The target is a thioredoxin-like fold domain-containing protein from Betaproteobacteria, possibly one domain of a longer chain. The site was a stretch of loops and neighboring helices with both hydrophobic and charged side chains, and the binder was an 86-residue helical minibinder.

Target sequence: MALDASVMRAQAKPMVVLYSQAECSWCEEARHYLVPMSTAPASRDHALFRQVNIDSEVTLTDFGGVRTTHRAFARARKVRLTPTVVLYDADGKQLGEAIVGMRLPDFYGQYIINAIEAARSTLKPH

Starting binder: SAEERRDYEDLAEGLRRGFRVFARILRRLARLRGEEAALRELREYARAMRPQFLDLAGEYGVSPEEAERVFQEFFREGIRELRRRQ

In silico complex, binder last:
Amino acid sequence: MALDASVMRAQAKPMVVLYSQAECSWCEEARHYLVPMSTAPASRDHALFRQVNIDSEVTLTDFGGVRTTHRAFARARKVRLTPTVVLYDADGKQLGEAIVGMRLPDFYGQYIINAIEAARSTLKPH
Amino acid sequence: SAEERRDYEDLAEGLRRGFRVFARILRRLARLRGEEAALRELREYARAMRPQFLDLAGEYGVSPEEAERVFQEFFREGIRELRRRQ
């Protein structure tokens, strides 16, 4: 995430983090919407998309360049319920409200796009 | 401990906000397909989140009775938010 932070600052982009875990059917539904958004031309340039597995001991580097794990990263931010989607700025500050536990209704994609655009307007340099 | 109780309360507040956020999304569904469709989705949300919340509360030593009462309060708040006029 530290390398992502420099891109985020340079391009005024939020990061969309999906908090997930194994054996989570609603997490799979969330990925069904978020993975295409991360690659689609209409959205891929508006935000970075990352996943954190709340029970995983796999290493990650946080927004400040500190080495931690997926599990520790999630616990430090008090995310224990999945799926949870949170938007962050380059300093790791939460942008807007967390989207906790949502099963994906028909409007989920548009809600996330709207959340990304709201976050971007908070971040835009000009 | 006081620290553990505060951590639990912060996590519970996260779920309370989650209900409010989802309820706001469901107001759009209610406009397009009727309030009953939106209420069905909110009930499904509650059904899915309840086991996770009760397990979490148990990790912090909160009784099942208190956790259930708190959870039902969050659900009722979600219903009120769903019905709120903008």
């Amino acid at each position: 995430m530290a390398l992502d932070a420099s891109v985020m600052r340079a391009q005024a982009k939020p990061m969309v983090v999906l908090y997930s875990q194994a054996e989570c059917s609603w997490c799979e539904e969330a990925r069904h919407y978020l993975v295409p958004m991360s690659t689609a031309p209409a959205s891929r340039d508006h935000a970075l998309f990352r996943q954190v597995n709340i029970d995983s001991e796999v290493t990650l580097t946080d927004f400040g360049g500190v080495r931690t794990t997926h599990r520790a990263f999630a616990r430090a931010r008090k995310v224990r319920l999945t799926p949870t989607v949170v938007l962050y700025d380059a300093d790791g500050k939460q942008l807007g409200e967390a989207i906790v536990g949502m099963r994906l209704p028909d409007f989920y994609g548009q809600y996330i796009i709207n959340a990304i655009e709201a976050a971007r307007s908070t971040l835009k340099p000009h | 401990s006081a620290e553990e109780r505060r951590d639990y309360e912060d996590l519970a507040e996260g779920l309370r906000r989650g209900f409010r956020v989802f309820a706001r999304i469901l107001r759009r569904l209610a406009r397009l397909r009727g309030e009953e469709a939106a209420l069905r989705e909110l009930r499904e949300y509650a059904r899915a989140m309840r086991p996770q919340f009760l397990d979490l509360a148990g990790e912090y030593g909160v009784s099942p009775e208190e956790a259930e009462r708190v959870f039902q309060e969050f659900f009722r708040e979600g219903i009120r938010e769903l019905r709120r006029r903008q």

Every structure and binding effect here came from prediction, so treat them as plausible estimates rather than measurements.

At the start, binder helix 1 ran from the target's K78 past L81 and E97 to M102, F107 and Y111. Helix 2 covered the target's W26, V100 and G101 and reached R80. Each round edited the best design so far, the incumbent.

Round 1 made E41L and E44Q, and the variant's affinity was estimated to be lower than the incumbent's. On helix 2, E41 had grazed the target's R103 and E44 its W26. With both charges gone, the binder could not be placed reliably, and neither edit could be blamed alone.

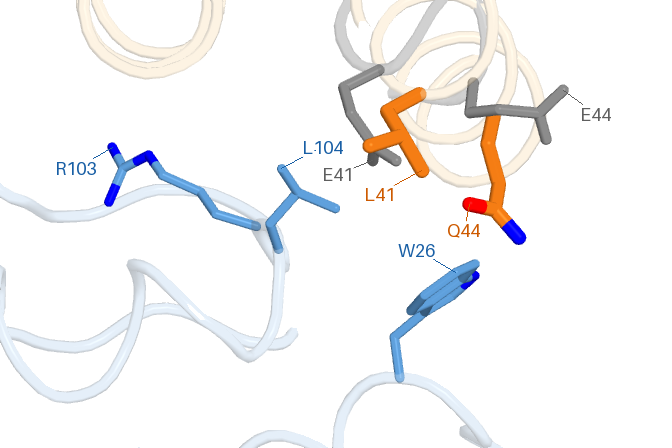
E41L and E44Q near target W26, R103 and L104, with old side chains gray, new ones orange and target residues blue. Each close-up shows one of several predicted models, with close polar atoms joined by dashes; a bond that most other predictions lack is treated as absent in the text.

Round 2 tried G18Y, which lowered predicted affinity. This helix 1 glycine had sat just within reach of the target's V100, and the tyrosine version gave no trustworthy complex. Probably there was too little room for a ring.

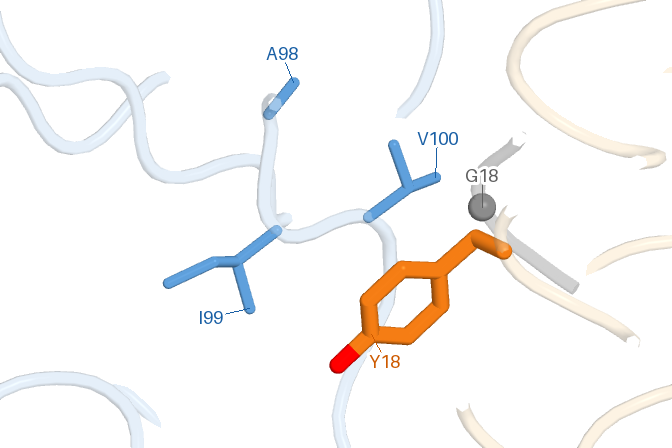
G18Y beside target A98, I99 and V100.

In round 3, L11A made no real difference to modelled binding. The helix 1 leucine had rested against the target's K78 and R80, while alanine only brushed R80. Contact with those flexible side chains was apparently worth little, and the incumbent stayed.

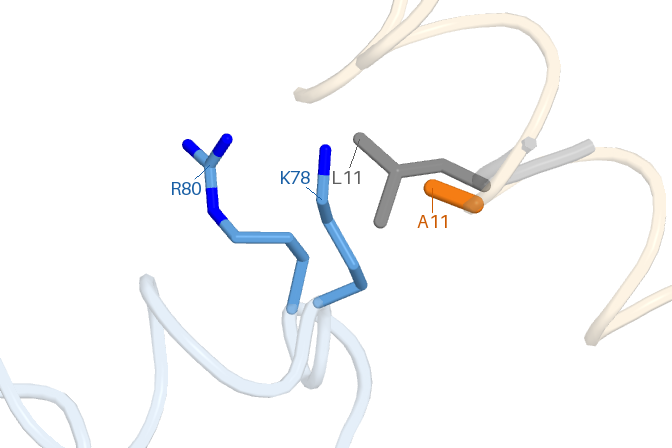
L11A with target K78 and R80.

For round 4's D10E and R33S, both in helix 1, expected binding was on par with the incumbent's. E10 still touched the target's K78 but lost the aspartate's salt bridge, and binder Y45 lost contact with target W26. Position 33 made no lasting target contact either way. Neither edit was kept.

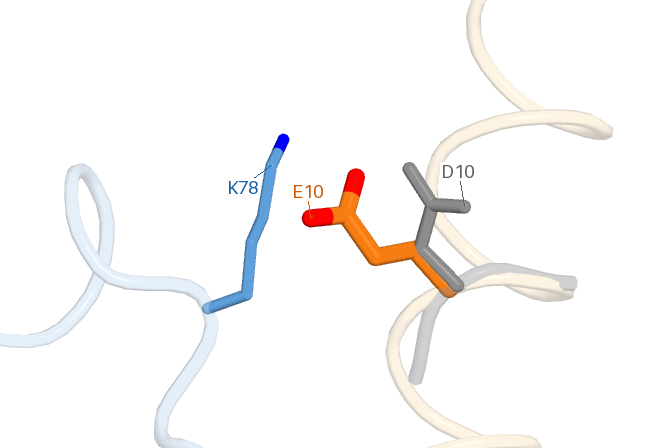
D10E next to target K78.

Round 5 was F22Y, and honestly, the prediction looked like a wash. In helix 1, phenylalanine had touched the target's M102. Tyrosine added W26, L104 and a hydrogen bond to the R103 backbone. The extra contacts did not explain the flat result, though burying a hydroxyl has a cost that may have offset them.

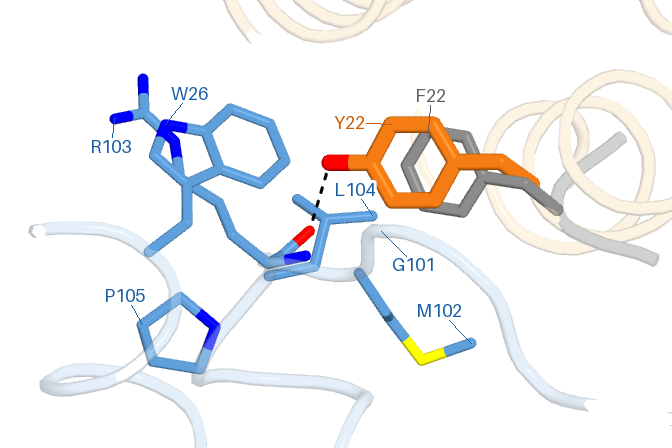
F22Y among target W26, M102, R103 and L104.

Round 6's Y45W had an estimated affinity far above the incumbent's, and took its place. On helix 2, tryptophan kept the tyrosine's contacts with target W26 and V100 and its hydrogen bond to the V100 backbone, while trading G101 for R103. Binder D7 also switched its salt bridge from K78 to R75 and R80, and D10 gained one with R80. The larger ring may have seated this version of the binder better, though the distant shifts blurred the cause.

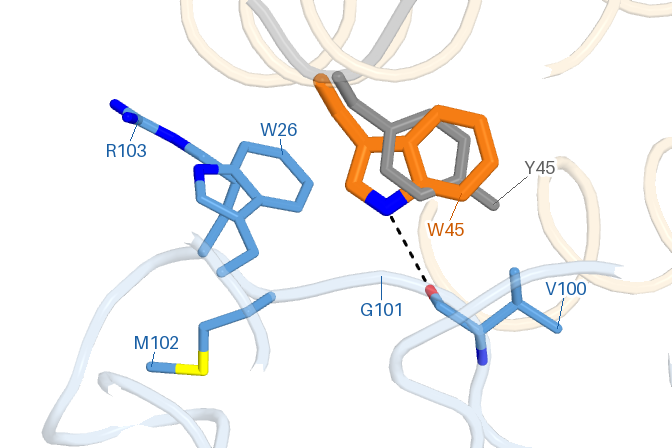
Y45W with target W26, V100, G101 and R103.

Round 7 paired L29F with Q52V, and predicted affinity dropped sharply. F29 in helix 1 kept the target's F107 and added L104. In helix 2, Q52 had lain against L81 and hydrogen-bonded to the T82 backbone, whereas valine scarcely reached L81 and had no polar group to offer. That lost bond was my main suspect, but the edits were never separated.

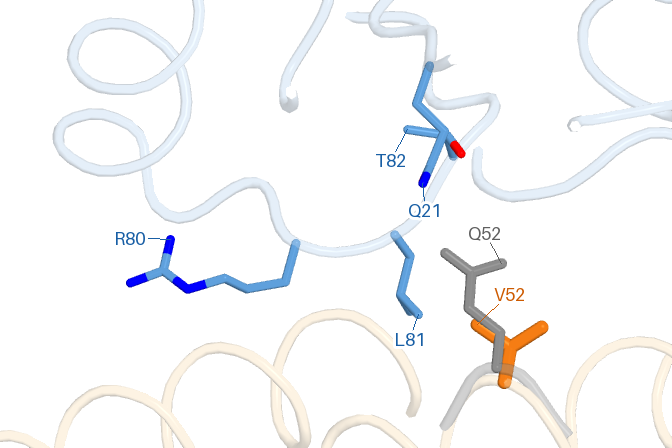
Q52V near target R80, L81 and T82.

In round 8, I25A meant a large loss in modelled binding. The helix 1 isoleucine had leaned on the target's Y111, and with alanine no dependable binding mode emerged. A methyl group was probably too small to fill that hydrophobic spot.

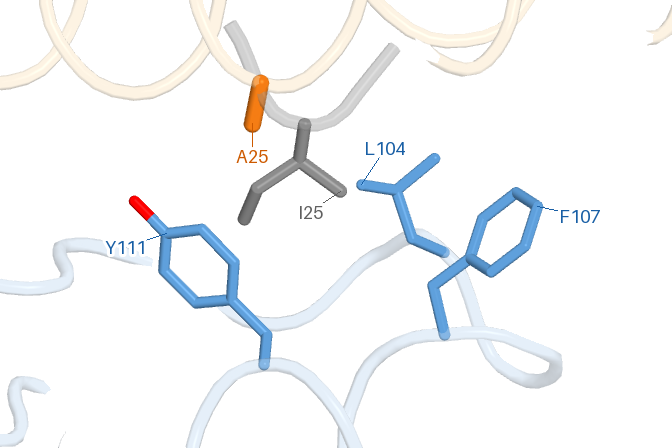
I25A facing target L104, F107 and Y111.

With L56T in round 9, expected binding matched the incumbent's, so the edit was dropped. The helix 2 leucine had only skimmed the target's R80 and L81, and threonine held no consistent contact. Elsewhere, binder L29 gained L104, while L32 lost F107 and W45 lost W26. Direct contact from position 56 seemed dispensable.

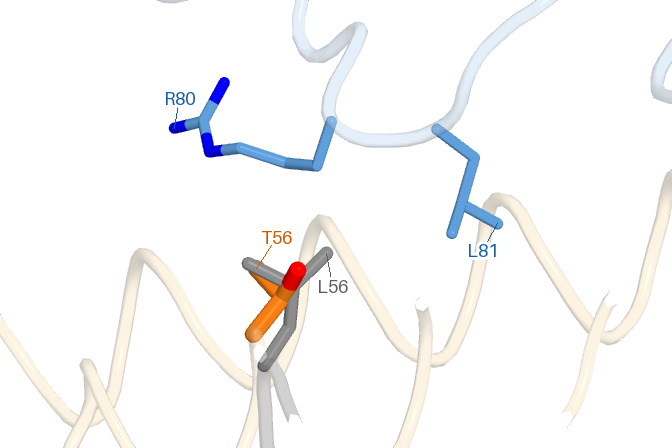
L56T beside target R80 and L81.

Round 10's L26Q looked like a big step backward in the prediction. L26 in helix 1 had no stable target contact in the incumbent, and glutamine just brushed L104. Binder D7 and D10 lost salt bridges in the R75/R80 region, while E59 gained them. Local contacts explained little, but a polar residue may have disturbed the binder's own hydrophobic packing.

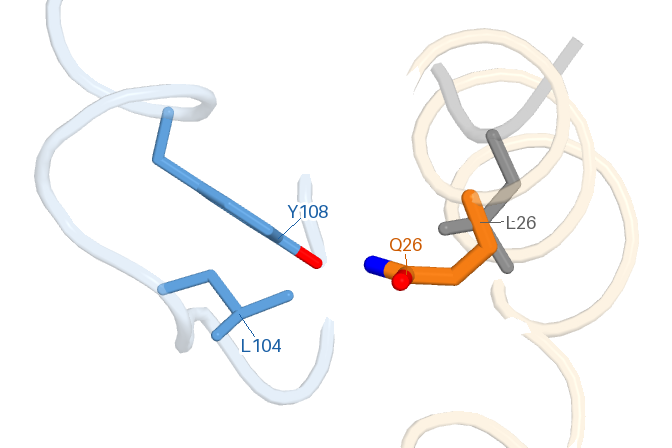
L26Q near target L104 and Y108.

Round 11 combined E3M and G14R in helix 1. Affinity was estimated to be higher, making this the new incumbent. M3 gave up the glutamate's salt bridge to target R75. Where glycine had grazed L81 and V100, R14 hydrogen-bonded to Q94 and the backbone of R77 and K78. Salt bridges rearranged too: D7 and D10 left R80, and binder D10, R17 and E59 paired with K78, E97 and R80, respectively. Arginine suits exposed backbone carbonyls, so it was the likelier contributor, but it was never tested alone.

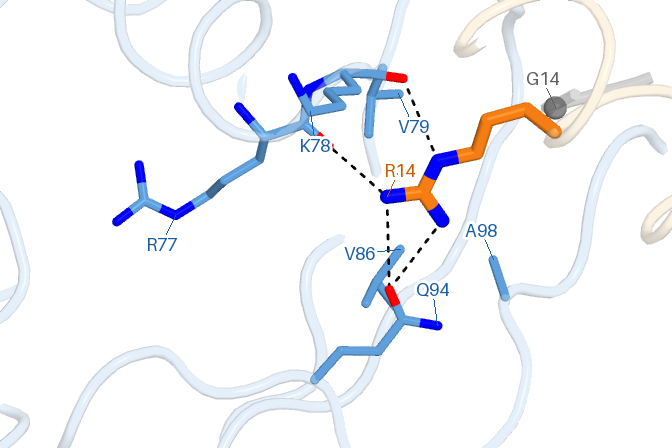
G14R with target R77, K78 and Q94.

Round 12 tried R28K, which neither raised nor lowered predicted affinity. Both helix 1 side chains lay against the target's F107, presumably through their long aliphatic stems. Arginine stayed.

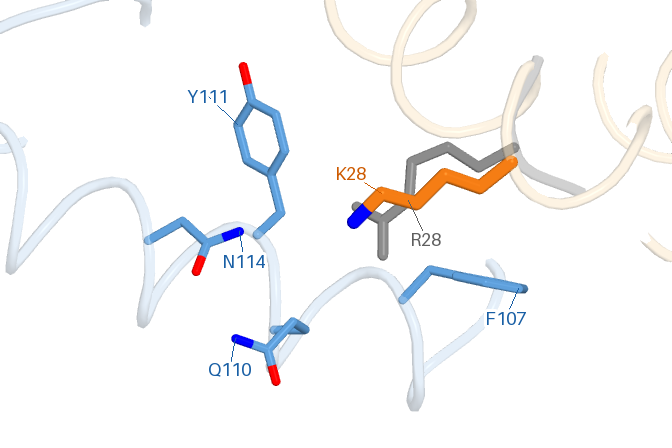
R28K beside target F107 and Y111.

In round 13, the reversion W45Y left modelled binding about the same. Tyrosine kept target W26, V100, G101 and the V100 backbone bond, and added M102. Given round 6, tryptophan's advantage apparently depended on the rest of the binder, which now carried M3 and R14. The incumbent kept W45.

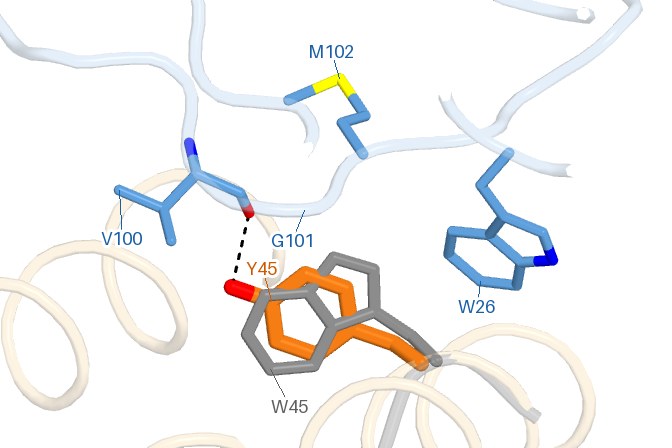
W45Y with target W26, V100, G101 and M102.

For round 14's L56A, expected binding was weaker than the incumbent's. Alanine still touched the target's R80, as leucine had, but binder D10 lost its K78 salt bridge, L29 lost F107 and W45 lost W26. L11 and R14 picked up contacts along K78 to R80. Since threonine had been tolerated in an earlier incumbent, some bulk here may help position the helices, though the contacts did not settle it.

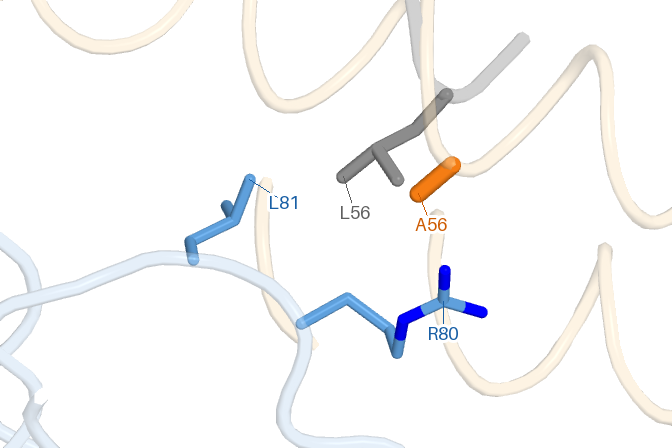
L56A next to target R80 and L81.

Round 15's A48Y looked like an improvement in predicted binding and was carried forward. The helix 2 alanine had already touched the target's W26. Tyrosine kept that contact and added a hydrogen bond to the W26 backbone. An aromatic ring with a polar tip plausibly suited a spot offering both an indole and an available backbone group.

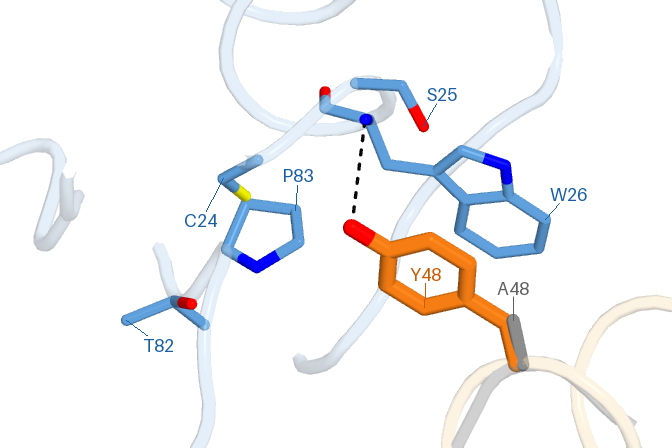
A48Y near target C24, S25 and W26.

Round 16's I25R had an estimated affinity far below the incumbent's. Arginine still reached the target's Y111, but binder L11 and M49 lost L81, and Y60 lost its hydrogen bond to R80, despite new helix 1 contacts along K78 to R80. Together with I25A, this suggested that position 25 needed hydrophobic bulk, which a long, charged side chain could not replace.

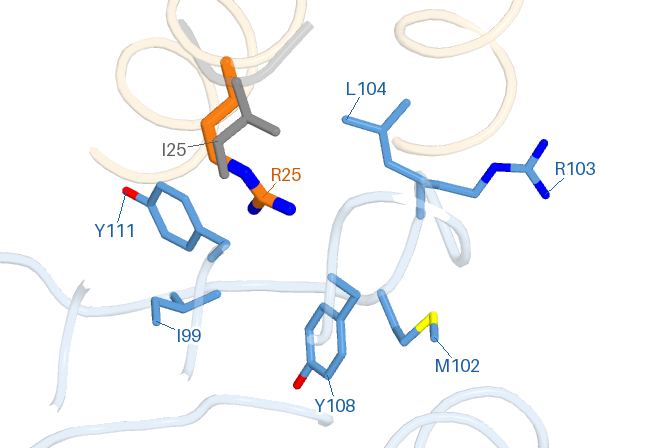
I25R among target M102, L104, Y108 and Y111.

The best design overall came from round 15 and carried E3M, G14R, Y45W and A48Y. It was predicted to bind far better than the start, with a confidently modelled interface.

Final binder: SAMERRDYEDLAERLRRGFRVFARILRRLARLRGEEAALRELREWARYMRPQFLDLAGEYGVSPEEAERVFQEFFREGIRELRRRQ

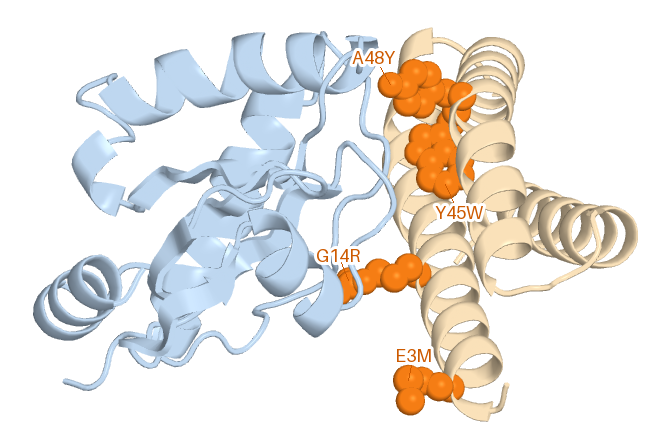
The final complex, with the target pale blue, the binder pale orange and side chains that differ from the start as orange spheres.

For this target, the predictions favored a hydrophobic face on helix 1, with binder I25 against target Y111 and F22, L26, L29 and L32 along L104 and F107. On helix 2, they favored aromatics that also hydrogen-bond to the target's backbone: tryptophan or, depending on context, tyrosine at 45 by V100, and tyrosine at 48 by W26. Binder Q52 at the T82 backbone and R14 at the R77 and K78 backbone looked worth keeping, though both were judged only in paired edits. Around them, binder L15 and M49 covered L81, while D10, R17 and E59 complemented K78, E97 and R80.

Binder positions 10, 11, 22, 28 and 33 tolerated the changes tried. The predictions argued against a small or charged residue at 25, glutamine at 26, a bulky ring at 18 and alanine at 56, as well as the pairs E41L with E44Q and L29F with Q52V.